A methionine sits in the middle of this site, offering a flexible, greasy side chain to lean against and a backbone open to hydrogen bonds. It belongs to the target, a nuclear transport factor 2 family protein from Hyphomicrobiales, and the binder is a nanobody. Every structure and binding effect described here is predicted by computation rather than measured.

Target sequence: MPSDPVWTLERSFWLEGASFYDAHLHAGAVMIFPHMGTLDRISIIESLAAASRWTEVEMEERHTAAADHTIVLTYLAVAHRDTDPPYRAFCSSTYVRTGDDWMMLAHQQTPQD

Starting nanobody: QVQLVESGGGLVQAGGSLRLSCAASESISSFLNIGWFRQAPGPEREFVATISMVNGNTYYRNSVKGRFTISRDNAKNTVYLQMNNMKPEDTAVYYCAASQRFEAYSVESYDYWGQGTQVTVSS

In silico complex, binder last:
Amino acid sequence: MPSDPVWTLERSFWLEGASFYDAHLHAGAVMIFPHMGTLDRISIIESLAAASRWTEVEMEERHTAAADHTIVLTYLAVAHRDTDPPYRAFCSSTYVRTGDDWMMLAHQQTPQD
Amino acid sequence: QVQLVESGGGLVQAGGSLRLSCAASESISSFLNIGWFRQAPGPEREFVATISMVNGNTYYRNSVKGRFTISRDNAKNTVYLQMNNMKPEDTAVYYCAASQRFEAYSVESYDYWGQGTQVTVSS
Repeated sequence: MPSDPVWTLERSFWLEGASFYDAHLHAGAVMIFPHMGTLDRISIIESLAAASRWTEVEMEERHTAAADHTIVLTYLAVAHRDTDPPYRAFCSSTYVRTGDDWMMLAHQQTPQD
Repeated sequence: QVQLVESGGGLVQAGGSLRLSCAASESISSFLNIGWFRQAPGPEREFVATISMVNGNTYYRNSVKGRFTISRDNAKNTVYLQMNNMKPEDTAVYYCAASQRFEAYSVESYDYWGQGTQVTVSS
């Protein structure tokens, strides 16, 4: 995909840590991860202190849906770390416009297996 | 260097119970997920149960739901697996594993592993 601002943010949510999340998660953000259920913004950012991030991610089968101040991304994530087989998941992310910025409001992963 | 040490394995008759412990060398809050895997004769370790260190949510392999319970004691840096109504097919080496990933779905998501403890269920 060309350098769409929200797709650049989406990639960074896979690769970056707490400072990025703090700057780009909406105040009411929720994320759903396999076997963990729903995490709120505070839990997400606190957990990043212990988290290892992915070193690379491809986002395949990209789709974008838009309404007024909202963009929804869907894609197949293929996330890598150096020596392991990639993690593959169908994902959705919802961004809302907040001032001049896009902030992530929701994210969900469904492992392809 | 993180160390995970399993204990509590042994021989049990079918229908019996065992409790496994996984002691961590540092705070279990240093991880996002801790789980139990098992390996019967054969090449693959299979998922048994996981507990989130973030919110306490648990997830179980279907064949152990209702029989096994995973729990934690943060003060003792220990995760437990209570195994009730055990069956011969539960016979395996049981491994404790820990992950620093939100996406702790499969064996490949777990970075730290214990040495394993043998559980044998006699018929």

Numbering is sequential along each chain, with no antibody scheme. The methionine is target M36. The binder's CDR2 gathers around it, with N55 and N57 hydrogen-bonding to its backbone. CDR1 meets the target helix around S47, while CDR3 stretches from target F33 and W54 to R81 and P85. Each round edits the working design, the best so far, and is judged against it.

Round 1 makes E108->D in CDR3, and the modelled interaction gets stronger. Both side chains rest against target P85. Aspartate keeps the charge with one methylene fewer and may fit more neatly, but the contacts do not explain the gain. D108 joins the working design.

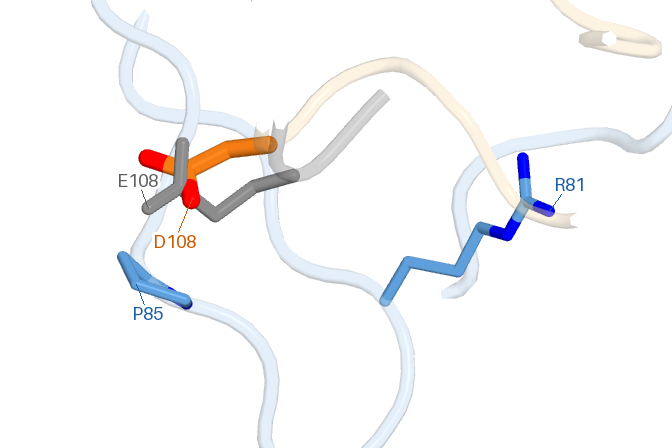
E108->D near target R81 and P85, with the old side chain gray, the new one orange and target residues blue. The close-ups each come from a single predicted structure, whose polar contacts are dashed; some don't hold up in repeat predictions, and the text doesn't count them.

Round 2 tries D108->G, which weakens the modelled interaction. Glycine makes a backbone hydrogen bond to target R81 but gives up P85. Binder R101 also loses a salt bridge to target D84, and binder Y105 leaves target P34. Glycine's flexibility may loosen the loop, so D108 stays.

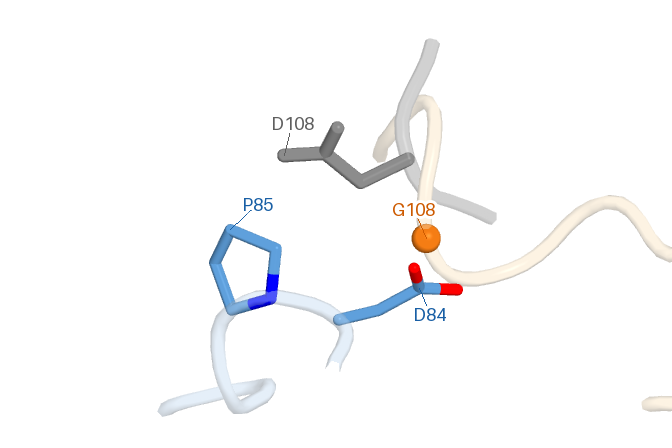
D108->G with target D84 and P85.

Round 3 moves to CDR1 with L32->V, and the modelled interaction becomes much weaker. Leucine lies against target S47, A50 and A51; valine keeps the alanines but trades S47 for M36. Both are hydrophobic, so leucine's reach and shape probably matter.

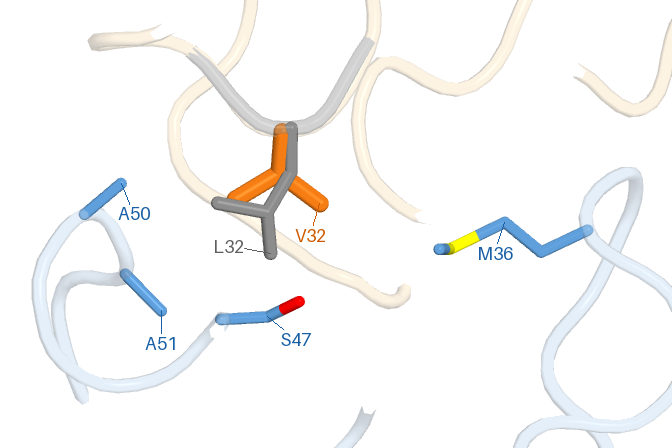
L32->V with target M36, S47, A50 and A51.

In round 4, L32->H leaves the modelled interaction far weaker. No reliable binding arrangement emerges, so there are no new contacts to read. A flat, polar ring plausibly suits the target's alanine methyl groups poorly.

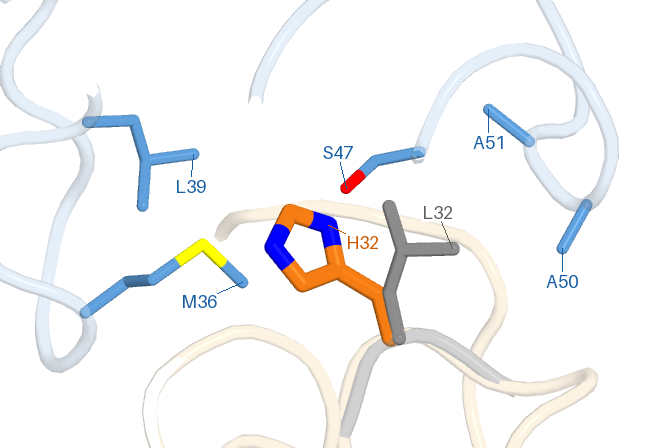
L32->H overlaid on the earlier pose, with target M36, L39, S47, A50 and A51.

Round 5 combines L32->R + D108->E, and the modelled interaction weakens sharply. Again the binder cannot be placed with confidence. A long, charged arginine at a largely nonpolar patch is a likely problem, but the round also undoes the gain at 108, so the two share suspicion.

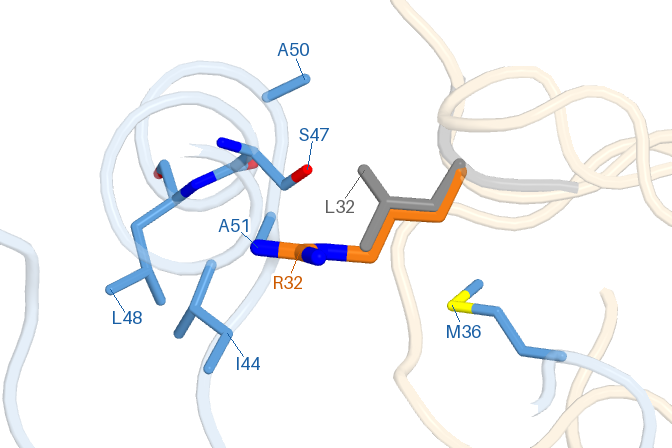
L32->R overlaid on the earlier pose, with target M36, I44, S47, L48, A50 and A51.

With Y105->F + D108->E in round 6, the modelled interaction is much weaker. CDR3's Y105 touches target P34, H35, Y87 and P111; without the hydroxyl, the ring keeps only H35 and P111. E108 stays against target P85 and adds a backbone hydrogen bond to R81. The hydroxyl may help seat the ring, though its effect is not separated from the reversal at 108.

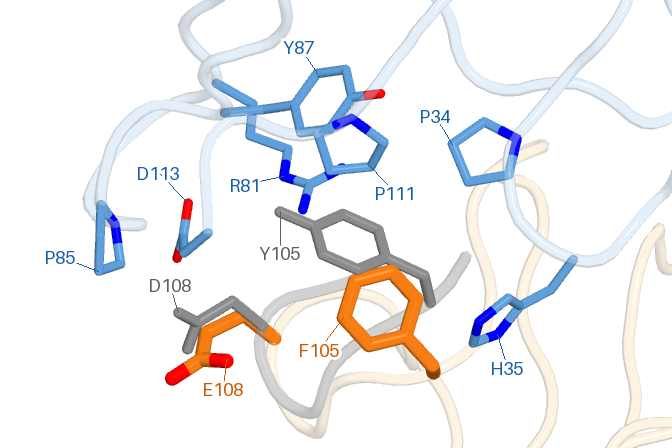
Y105->F + D108->E with target P34, H35, R81, P85, Y87 and P111.

Round 7 pairs S30->I + F102->M and gives a weaker modelled interaction. Position 30, in CDR1, only grazes target A50 either way. CDR3's F102 nestles among target F33, M36, L39, S47 and L48, whereas methionine keeps just F33 and S47. Next door, binder E103 loses its hydrogen bond to target Q109. An underfilled pocket is the likelier cause, although neither edit is tested alone.

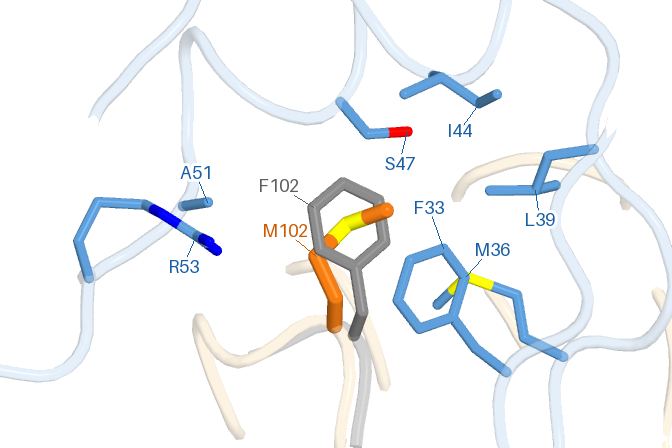
F102->M with target F33, M36, L39, I44, S47 and A51.

Round 8 reverses a CDR3 charge with E103->R; the modelled interaction gets far weaker. Glutamate lies against target F33 and Y87 and hydrogen-bonds to W54 and Q109. The arginine variant yields no dependable pose. Being larger and a hydrogen-bond donor, arginine presumably cannot replace an acceptor here.

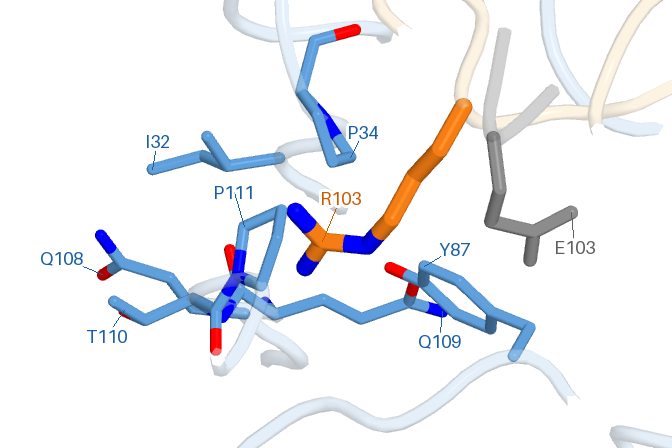
E103->R overlaid on the earlier pose, with target P34, Y87, Q109 and P111.

Round 9 tests E103->F, and the modelled interaction weakens greatly. The ring touches target P34, W54 and Y87 but can make neither of glutamate's hydrogen bonds. Together with round 8, this suggests that the pocket needs a polar acceptor despite its aromatic walls. E103 stays.

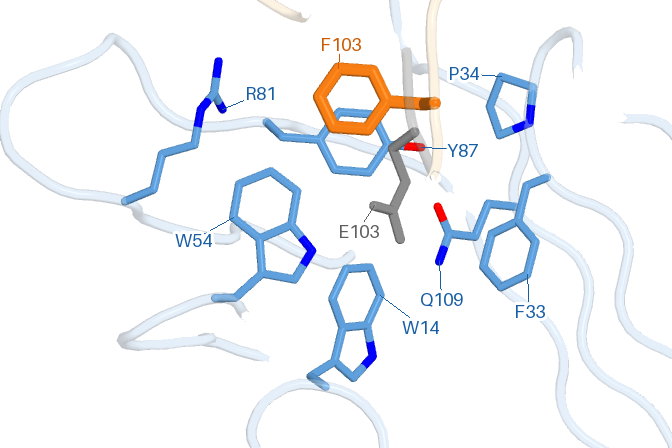
E103->F with target W14, F33, P34, W54, Y87 and Q109.

For L32->K + Y59->S, round 10 returns a much weaker modelled interaction, and no trustworthy pose. Lysine brings charge to the target's alanine patch, while serine removes the CDR2 ring that lay against target H35. Either could be responsible.

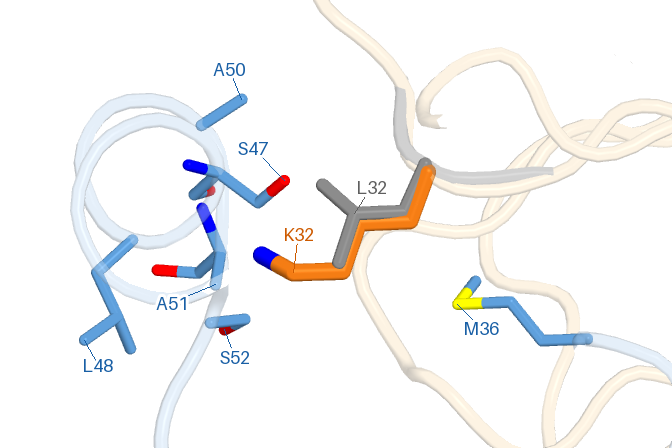
L32->K overlaid on the earlier pose, with target M36, S47, L48, A50 and A51.

Round 11 makes F102->I, and the modelled interaction gets weaker. Isoleucine keeps target F33, S47 and L48 and adds A51, but misses M36 and L39. As in round 7, binder E103 loses target Q109. New hydrogen bonds from binder N33 and Y59 to the target backbone do not compensate. The broad ring appears both to fill its pocket and to position its neighbor.

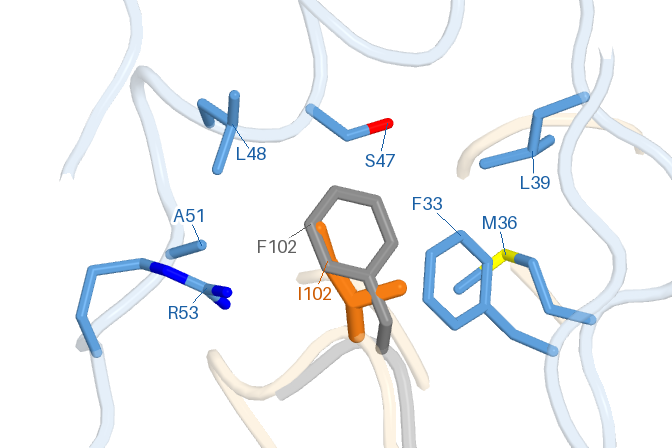
F102->I with target F33, M36, L39, S47, L48 and A51.

Round 12 brings R101->F in CDR3, which strengthens the modelled interaction. Arginine touches target W54 and R81 and forms a salt bridge with D84, but holds its positive charge close to R81's. Phenylalanine gives up the salt bridge and spreads across target S52, R53, W54 and R81, while binder D108 gains a backbone hydrogen bond to R81. Less repulsion and broader packing probably outweigh the lost ion pair. F101 is carried forward.

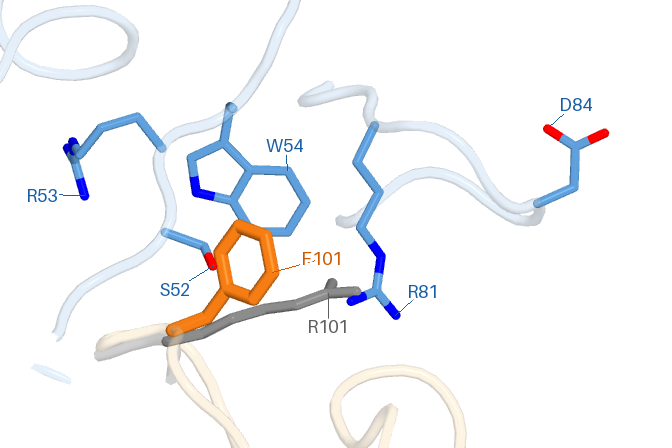
R101->F with target S52, R53, W54, R81 and D84.

After N57->Y in round 13, the modelled interaction is about the same. This CDR2 position exchanges a hydrogen bond to the backbone of target M36 for ring contacts with H35, M36 and G37, and binder N55 gains a hydrogen bond to the backbone of target T38. The trade seems even, and the working design keeps N57.

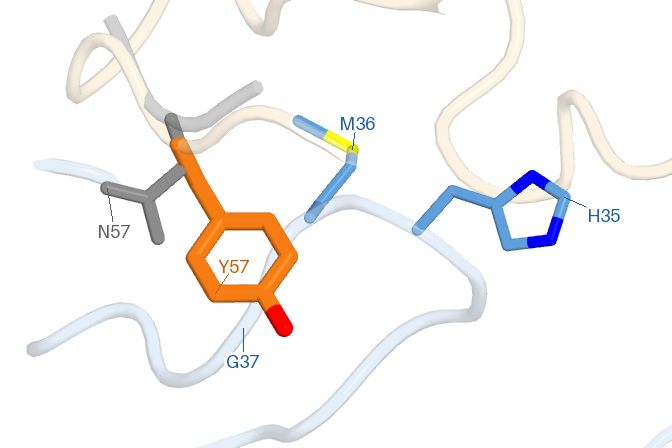
N57->Y with target H35, M36 and G37.

Round 14 introduces Y110->F, leaving the modelled interaction essentially unchanged. Either ring at this CDR3 position merely brushes target R81, so the hydroxyl seems to contribute little. Y110 is retained.

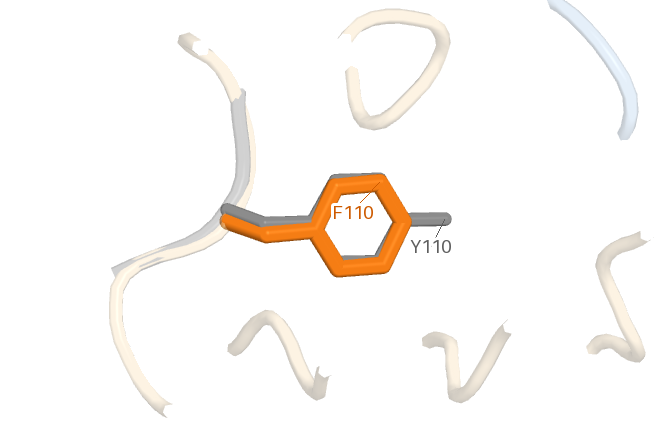
Y110->F, with no target residue close enough to be drawn.

Round 15 joins Y59->I + F102->D, and the modelled interaction is far weaker. No convincing complex is predicted. Aspartate would bury a charge among target F33, M36, L39 and L48, which is usually costly, but the ring beside target H35 disappears too, so blame cannot be assigned to one edit.

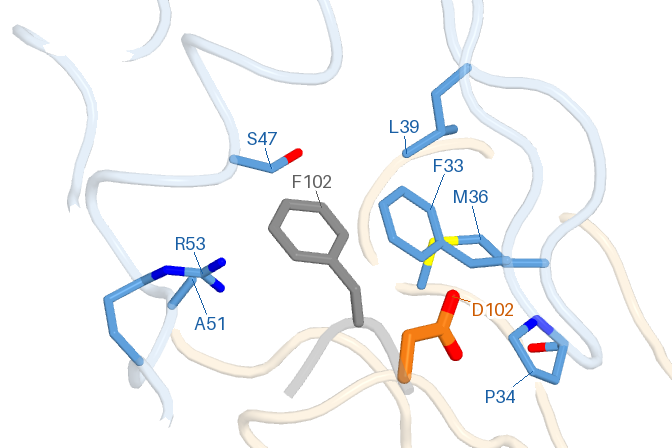
F102->D overlaid on the earlier pose, with target F33, M36, L39, S47 and A51.

In round 16, S30->N + S109->D makes the modelled interaction stronger. Both sit at the rim: position 30 still skims target A50, and CDR3's position 109, already near target R81, now also brushes Y87. An acid near R81 may be electrostatically helpful, but no new salt bridge appears and neither edit can take the credit alone. Both enter the working design.

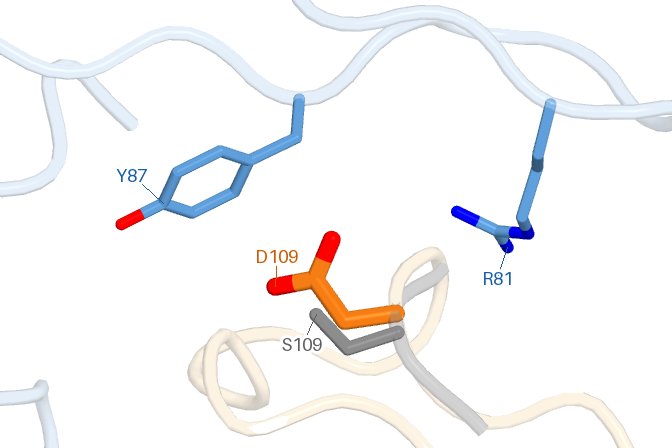
S109->D with target R81 and Y87.

Round 17 applies L32->F + F102->M, and the modelled interaction gets much weaker. F32 gains target M36 and S47 but leaves A50. M102 keeps target F33, M36 and L48 while losing L39, S47 and A51. Moving the ring from CDR3 to CDR1 seems to fit this shared surface less well, though the two effects cannot be separated. Neither edit is kept.

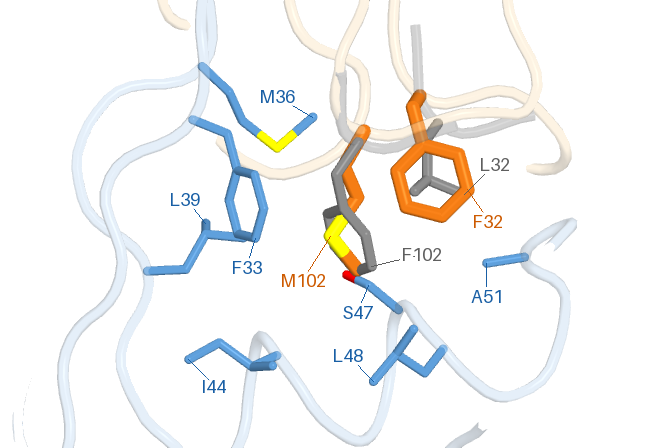
L32->F + F102->M with target F33, M36, L39, S47, L48 and A51.

The best design is therefore the one from round 16, carrying S30->N + R101->F + E108->D + S109->D. Its modelled interaction is much stronger than the starting nanobody's, and its interface is predicted with confidence.

Final nanobody: QVQLVESGGGLVQAGGSLRLSCAASESISNFLNIGWFRQAPGPEREFVATISMVNGNTYYRNSVKGRFTISRDNAKNTVYLQMNNMKPEDTAVYYCAASQFFEAYSVDDYDYWGQGTQVTVSS

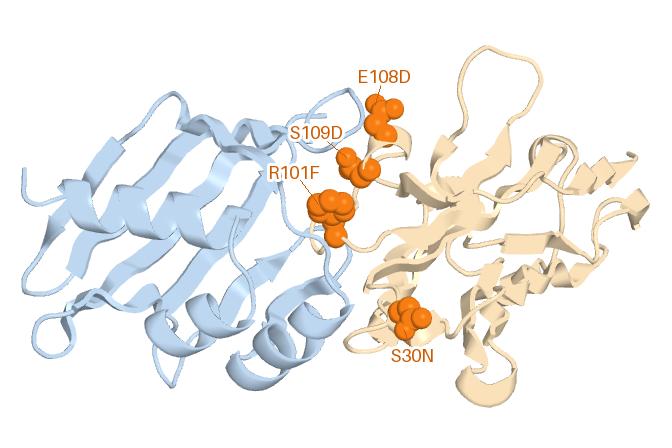
The final complex, with the target pale blue, the binder pale orange and side chains that differ from the start as orange spheres.

For this target, the predictions favor a binder built around three neighboring CDR3 residues. Position 101 does better with a neutral aromatic ring against target W54 and R81. Position 102 wants phenylalanine in the hydrophobic pocket of target F33, M36, L39 and L48. Position 103 wants glutamate, hydrogen-bonded to target W54 and Q109.

Around that core, they favor leucine at binder 32 against target A50 and A51, and aspartate at 108 beside target P85. Binder Y59 and Y105, flanking target H35, are worth keeping, although each was changed only alongside another edit. Binder N30 and D109 are supported as a pair, while 57 and 110 tolerate the aromatic replacements tried.

The predictions argue against charged, polar or differently shaped side chains at 32, smaller or charged ones at 102, losing the acceptor at 103, glycine at 108, and positive charge beside target R81.